# Shaping an antibody Fv against coiled-coil-helix-coiled-coil-helix domain-containing protein 7

An isoleucine on a helix, ringed by antibody side chains, marked the centre of the site on this target, coiled-coil-helix-coiled-coil-helix domain-containing protein 7 from Ciona intestinalis. Every structure and binding verdict here came from computation, not experiment.

Target sequence: MAGKKTTNYFNRDVNPCVEEQKESIACLEGNNYKKDKCNIPFANYQECVGFWKNVSRKRNQQGIQPAIPTLSEQEQIKRFLGDKLPYIALSDS

Starting Fv: VH: EVQLLESGPGLVKPSQTLSLTCTVSGGSISSSRSVWSWIRQHPGKGLEWIGYILVKGGTDYNPSLKSRVAMSVDTSKNQFSLTLSSVTAADTAVYYCARRLFTRSGLDIWGQGTLVTVSS VL: DIQMTQSPSSLSASVGDRVTIACRASQSVSNRLNWYQQKPGKAPKLLIYAASKLESGVPSRFSGSGSGTDFTLTISSVRPEDFATYFCQQNTYSSWTFGQGTKVDIK

Folding the sequences together gives this model.
């Protein structure tokens, strides 16, 4: 539990897409909350969410715990997929 | 390999609506990573972005054209379209459709372009 | 809107010359800067995306550099097929804009 907070949606242990979500928020803040200017970061975030939900579902079906991959496992998966990853992975800040 | 082809009338009278269609082949227009775009180039001049559409997202248009522009997708025909209303001679240009993958920043696939002339 | 200014507007080069084209943004575009080549009667062709990444199939003599507001396209040793017009383009979350173009002619 050290360094991890339950229900903290901005933690990659709970939300693998935290940086992608932050980019969407930054786009809104930088564009006077005009959603039409932020379609692309929104789409990227949605692809990220869909990808990791699918990964977590498959892990759960196989009895793998935790269902949401750890940070180390997330990095390994992203490195393995490279250009096949269906979204632009953003680095933690 | 994905290819794009513009189609529509080459001559449009002033005050009418310009309608163009881009047909996507070698891939699905419903690709979740694709940003479908229209760009134009006035004779002897540079390139001007008109707008884009995402199939499951929204549209965004060049502010200078926004009041006259609409874009749509027909997934059953694998096509996306542009309308530009109330045209004048200033809308004479070569019109390109193009694709960007949102996982990349550049427009990596372009149609061949179609010249649209606005003249009486 | 973010204005993109290219310099020079045109240049002449001999085969084998190093060619450098500058592109300046009116405000930061981070690395969201692309370069295109256009030959007469043809559609633009993507060369460089994300400021410095070479598009597949583009010769390695092309390179891009810069971030923020100042960007450069370099052709290390120009070849006959490189005589064309080059455009930079930003595609941040604002409206997409292109530079006015740089025509590279044979000397």
């Amino acid at each position: 539990m050290a360094g991890k907070k339950t229900t903290n949606y901005f933690n990659r242990d709970v939300n693998p897409c935290v940086e992608e979500q932050k980019e969407s928020i930054a786009c809104l803040e930088g564009n006077n909350y005009k959603k039409d200017k932020c379609n692309i970061p929104f789409a990227n975030y949605q692809e990220c969410v869909g990808f990791w939900k699918n990964v977590s579902r498959k892990r759960n079906q196989q009895g793998i715990q935790p269902a949401i991959p750890t940070l180390s496992e997330q990095e390994q998966i992203k490195r393995f997929l490279g250009d096949k990853l269906p979204y632009i992975a953003l680095s933690d800040s | 390999e994905v290819q794009l082809l513009e189609s529509g009338p080459g001559l449009v009278k002033p005050s009418q609506t310009l309608s163009l269609t881009c047909t996507v082949s070698g891939g699905s227009i419903s690709s979740s990573r694709s940003v479908w775009s229209w760009i134009r180039q006035h004779p002897g001049k540079g390139l001007e972005w008109i707008g884009y559409i995402l199939v499951k997202g929204g549209t965004d248009y060049n502010p200078s054209l926004k009041s006259r522009v609409a874009m749509s997708v027909d997934t059953s025909k694998n096509q996306f379209s542009l309308t530009l209303s109330s045209v004048t001679a200033a809308d004479t240009a070569v019109y390109y459709c193009a694709r960007r993958l949102f996982t990349r920043s550049g427009l990596d696939i372009w149609g061949q372009g179609t010249l649209v002339t606005v003249s009486s | 809107d973010i204005q993109m200014t290219q310099s020079p507007s045109s240049l002449s080069a001999s085969v084998g010359d190093r060619v450098t084209i500058a592109c300046r943004a009116s405000q930061s575009v981070s690395n969201r800067l692309n370069w295109y080549q256009q030959k007469p009667g043809k559609a633009p062709k993507l060369l460089i995306y994300a400021a410095s990444k070479l598009e597949s199939g583009v010769p390695s003599r092309f390179s891009g550099s810069g971030s923020g507001t100042d960007f450069t396209l370099t052709i290390s040793s120009v070849r006959p097929e490189d005589f064309a017009t080059y455009f930079c383009q930003q595609n941040t979350y604002s409206s997409w804009t292109f530079g006015q173009g740089t025509k590279v002619d044979i000397k």

That isoleucine was I40. Around it lay the charged E23, D36, K37 and E47, and a loop carrying P86, Y87 and I88. Target residues have no prefix, while H: and L: mark the antibody's heavy and light chains, each numbered sequentially. Every design was made from the parent, meaning the best design so far, and compared with it.

## CDR-H2 and CDR-L3 around I40

The first design, H:Y52L/H:L54T, replaced a tyrosine resting on N39 and I40 and a leucine against N39. It was predicted to bind far less avidly than the parent. No reliable pose emerged, so lost coverage of N39 and I40 by the smaller side chains is only a plausible explanation.

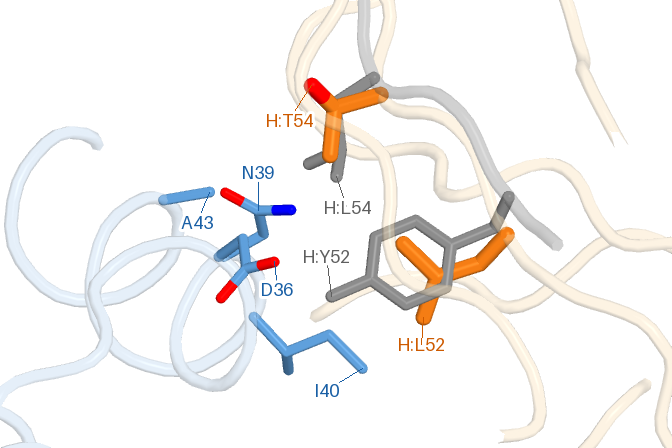
H:Y52L/H:L54T near N39 and I40, with old side chains gray, new ones orange and target residues blue. These views use one predicted model apiece and draw its polar contacts as dashes; the text follows the consensus of the predictions, so the two can differ.

In H:D60N/L:Y93S, the original aspartate lay against D36 and salt-bridged K37, while the tyrosine hydrogen-bonded to E23 and covered C27 and P41. These swaps reduced predicted binding. Again the complex could not be placed confidently, and either the missing charge or the missing ring could have been responsible.

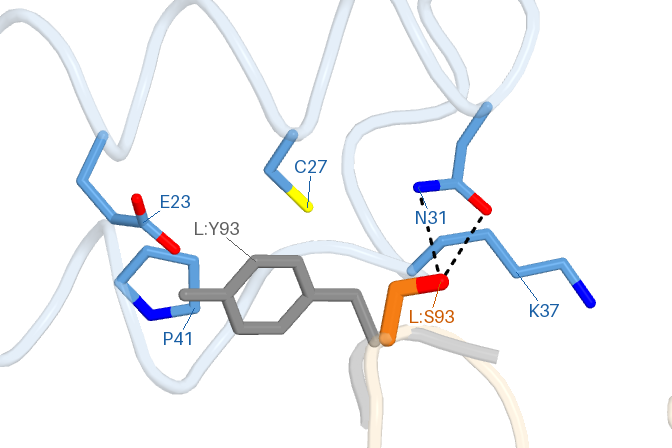
L:Y93S with E23, C27 and P41.

H:G57K/H:S105R changed two residues that had no steady hold on the target. The model marked it as a better binder, and it became the parent. H:K57 hydrogen-bonded to Q46, and H:R105 lay against I88. Long side chains probably reached surface that glycine and serine could not, though neither swap was tested alone.

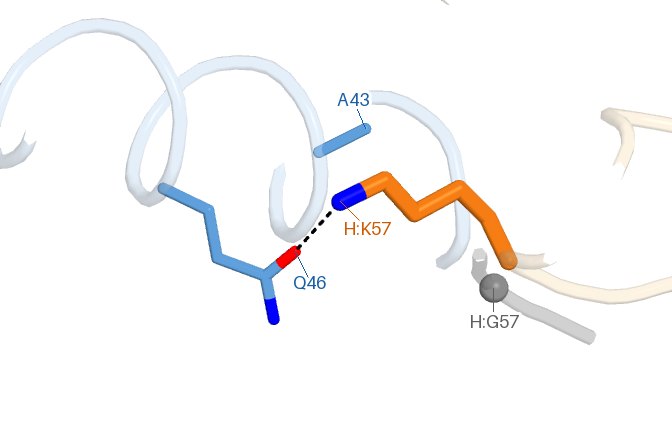
H:G57K with A43 and Q46.

L:Y93R/L:S94L replaced the tyrosine, which now touched I40 as well as E23, C27 and P41, and a serine against K37. Scored against the target, it showed a predicted loss in affinity. The arginine salt-bridged E23 and met A26 and C27 but left I40 and P41, while the leucine only grazed G30 and N31. A new charge pair apparently could not make up for the lost packing.

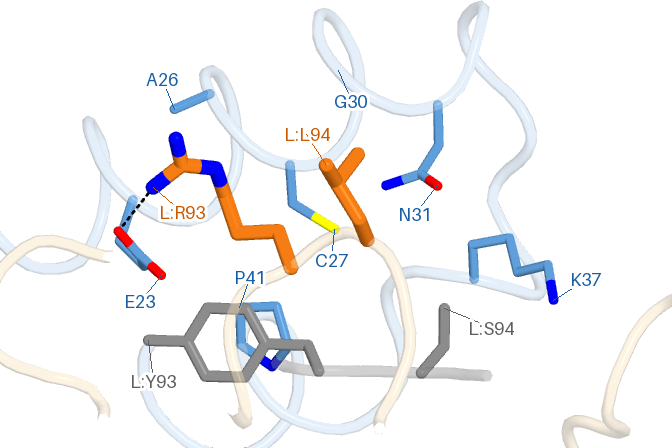
L:Y93R/L:S94L with E23, C27, K37 and P41.

## The heavy-chain loops along A43 and E47

H:F102Q/H:T103H altered a phenylalanine lying on A43 and E47 and a threonine on Y87. Next to the parent, it was expected to bind worse. The glutamine moved to I88 and the histidine to I40 and L90. Despite new contacts elsewhere, including H:R33 bonding to the D83 backbone, giving up the original patches probably cost more.

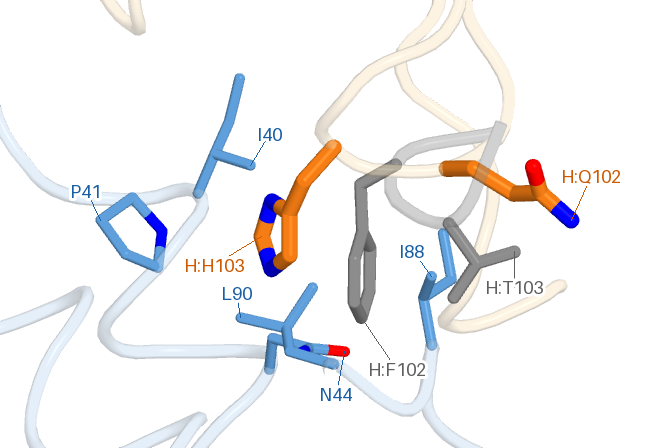
H:F102Q/H:T103H near I40, I88 and L90, with the old binder laid onto the new pose.

H:K57R/L:A51V swapped the lysine bonded to Q46 and an alanine with no steady contact. The modelled interaction was weakened. The arginine left Q46 to lie on A43 and salt-bridge E47, the valine stayed clear of the target, and L:Y93 lost I40. Keeping the positive charge did not keep the same partner, which may have mattered.

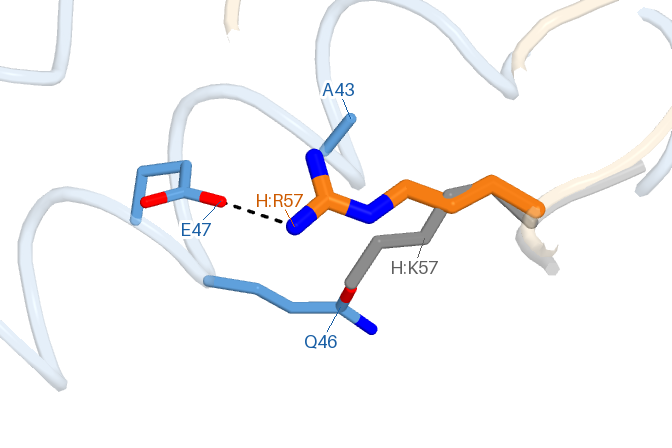
H:K57R with A43, Q46 and E47.

H:F102L/H:T103S returned to the pair on A43, E47 and Y87. This variant was predicted to bind more avidly and took over as parent. The leucine covered A43, N44 and E47, and the serine touched P86 and Y87. Salt bridges also appeared from H:R33 to E47 and from H:K66 to D36. Trimming the loop while keeping a nonpolar residue at H:102 may have let the Fv settle closer.

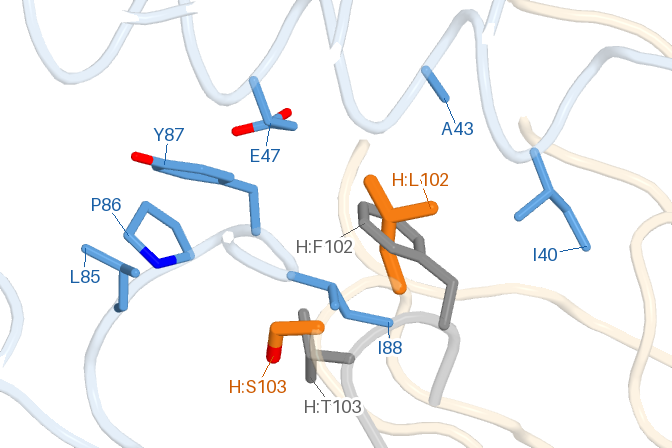
H:F102L/H:T103S with A43, E47, P86 and Y87.

In H:R33Y/L:S94T, the arginine had rested on E47 and P86 and salt-bridged E47, and the serine had touched K37. The pair lowered computed binding. Tyrosine kept the packing but could not supply the charge, threonine only brushed N31 and K37, and L:Y93 lost C27. The broken salt bridge was a likely contributor.

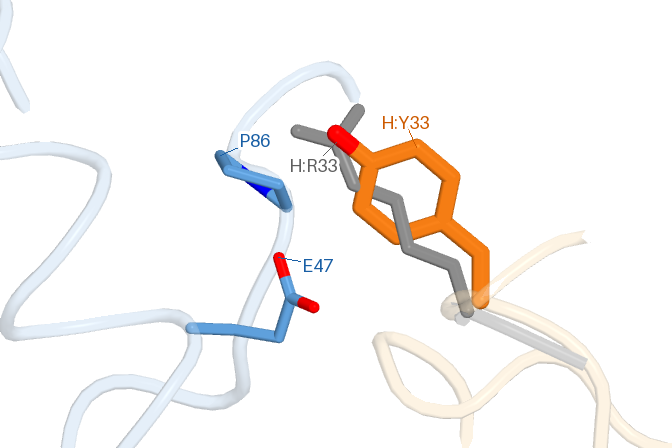
H:R33Y with E47 and P86.

## The K37 edge and the centre of the site

H:D60E/L:Y93T changed the aspartate that paired with K37, close to the like-charged D36, and the tyrosine on E23, C27 and P41. The prediction labelled it a worse binder. Glutamate touched K37 without a salt bridge, threonine kept only P41, and L:S94 lost K37. A new bridge from H:R104 to D83 apparently did not offset these losses.

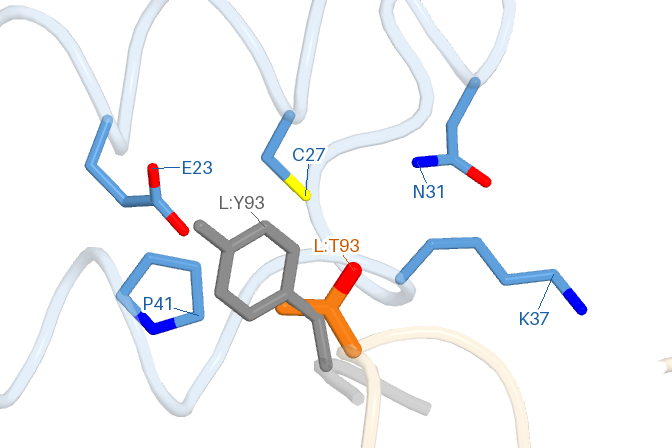
L:Y93T with E23, C27 and P41.

H:R33I/H:R100W replaced the arginine on E47 and P86 and another lying against I40. The computed result was a large loss in affinity. Isoleucine kept only packing on E47, and tryptophan found no steady contact. H:V35 gained I40, but H:L102 lost E47 and H:S103 lost P86 and Y87. The bulky ring may have displaced CDR-H3, adding to the cost of the lost charge.

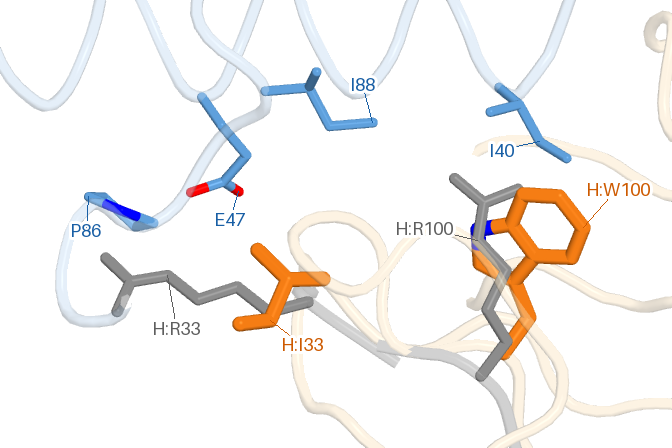
H:R33I/H:R100W with I40, E47 and P86.

H:D60E/H:R105F swapped the K37-bound aspartate again, along with the arginine on I88. Compared with the parent, it was predicted to bind worse. Phenylalanine still met I88, but glutamate merely skimmed D36, K37 and N39. Both glutamate designs lacked the K37 salt bridge, suggesting that the extra methylene put the charge out of register.

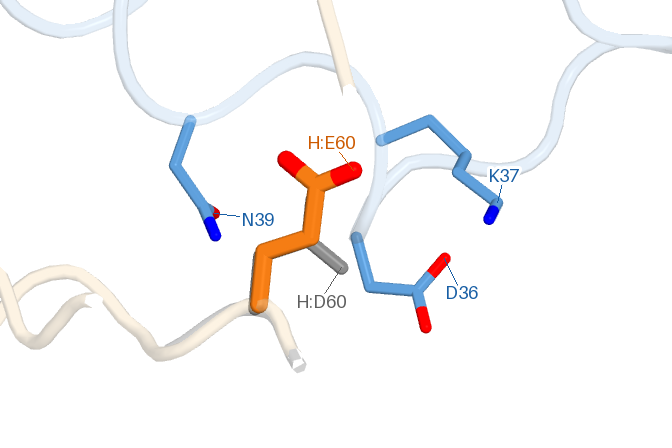
H:D60E with D36, K37 and N39.

H:S103D/L:S94F changed two serines, the first on P86 and Y87 and the second on K37. The predicted interaction was greatly weakened. The pose shifted, leaving the aspartate on I88 and the phenylalanine without a steady partner. H:R33 traded E47 for D83, and H:K57 let go of Q46. A charge beside the largely nonpolar loop, or bulk beside K37, could have forced the move.

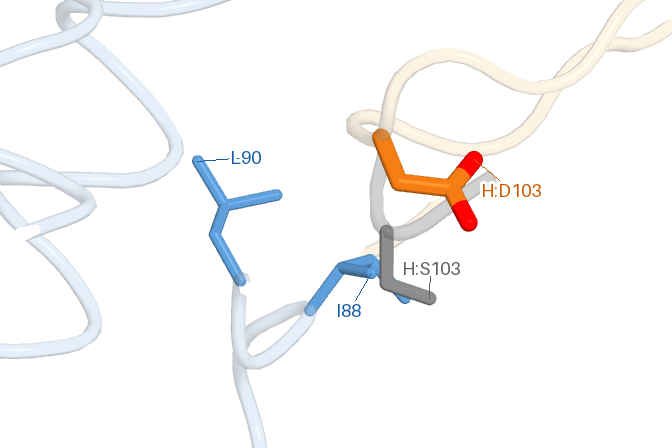
H:S103D near I88 and L90, with the old binder laid onto the new pose.

In H:T59N/L:S94W, the threonine had a backbone hydrogen bond to N39, and the serine again lay against K37. This variant was expected to bind far less avidly. The backbone bond survived, tryptophan turned to N31, and H:R100 lost I40, although H:R104 gained a bridge to D83. Every larger residue tried at L:94 had loosened or lost the K37 contact, hinting at limited room, though each came with a second swap.

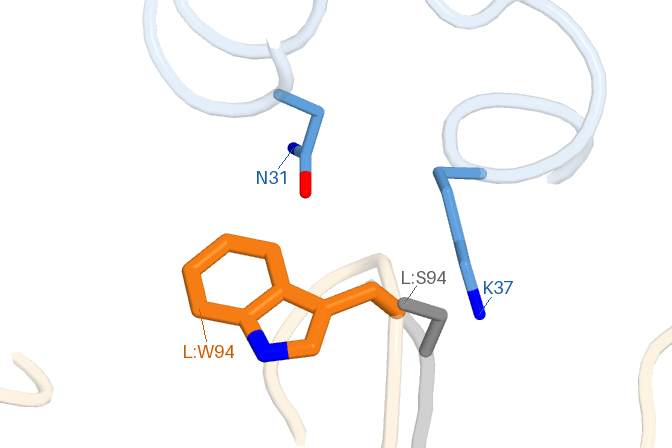
L:S94W with N31 and K37.

## Both chains around I40 and the target loop

L:Y49F/L:W96L altered a framework tyrosine that only grazed D83 and a tryptophan lying on I40. These swaps reduced modelled binding. Neither new residue held a steady contact, though H:V35 picked up I40. Leucine was probably too small to stand in for the indole ring.

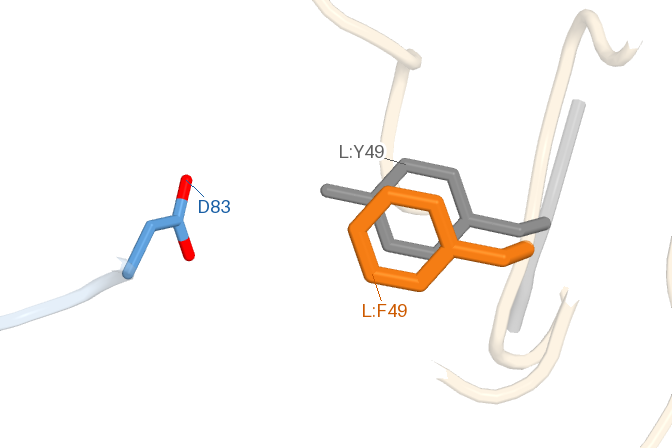
L:Y49F with D83.

H:R100M/L:S95G replaced the arginine against I40 and a serine in marginal contact with K37. The model annotated it as binding better, making it the new parent. Methionine stayed on I40, while glycine made no steady contact. H:V35 gained I40, and salt bridges formed from H:R104 to D83 and from H:R105 to E23, although H:L102 lost E47 and H:S103 lost P86. A flexible, uncharged chain plausibly suited I40 better than arginine or rigid tryptophan, but the glycine may also have helped.

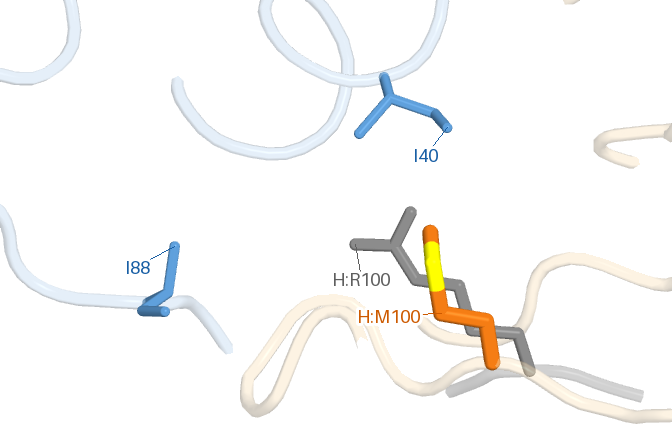
H:R100M with I40 and I88.

H:V35A/H:R105K changed the valine on I40 and the arginine that now bridged E23 while lying across I40, N44 and I88. Its computed affinity fell sharply. Neither replacement kept a steady contact. H:L54 gained I40, but L:W96 lost it, and H:R33 and H:S103 lost their packing on E47 and Y87. Alanine probably left a gap, and lysine lacked arginine's reach and flat guanidinium group.

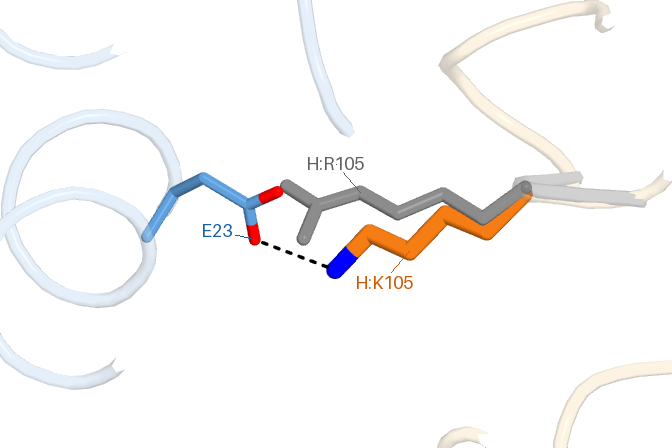
H:R105K with E23, with the old binder laid onto the new pose.

## What this target wants from a binder

The best design overall carried H:G57K/H:S105R, H:F102L/H:T103S and H:R100M/L:S95G. It was predicted to bind far better than the starting Fv, with moderate confidence in the modelled interface.

Final Fv: VH: EVQLLESGPGLVKPSQTLSLTCTVSGGSISSSRSVWSWIRQHPGKGLEWIGYILVKKGTDYNPSLKSRVAMSVDTSKNQFSLTLSSVTAADTAVYYCARMLLSRRGLDIWGQGTLVTVSS VL: DIQMTQSPSSLSASVGDRVTIACRASQSVSNRLNWYQQKPGKAPKLLIYAASKLESGVPSRFSGSGSGTDFTLTISSVRPEDFATYFCQQNTYSGWTFGQGTKVDIK

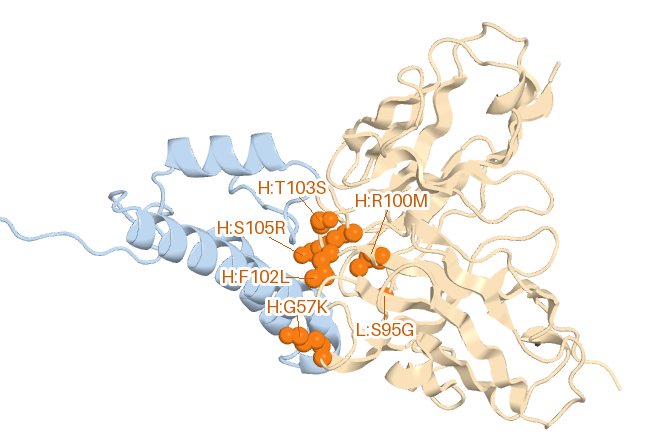
The whole final complex, with the target pale blue, the binder pale orange and side chains that differ from the start as orange spheres.

Because all swaps came in pairs, preferences at single positions remain inferences. The predictions favored a snug, mostly nonpolar surround for I40, built from H:V35, H:Y52, H:M100 and L:W96. Beside it, they favored the ring of L:Y93 over C27 and P41, a leucine at H:102 on A43, and a small neutral residue at H:103 against Y87.

Around the rim, the predictions favored charged side chains of the right length. Arginines at H:33, H:104 and H:105 met E47, D83 and E23, respectively, with L:R32 also pairing with E23. Lysine at H:57 reached Q46, and aspartate at H:60 held K37.

The predictions disfavored designs that shrank the residues around I40, removed the L:93 ring or the H:33 charge, enlarged L:94, or put tryptophan at H:100 or aspartate at H:103. Even charge-preserving swaps at H:57, H:60 and H:105 lost their original partners, so this site appeared to demand the right geometry as well as the right charge.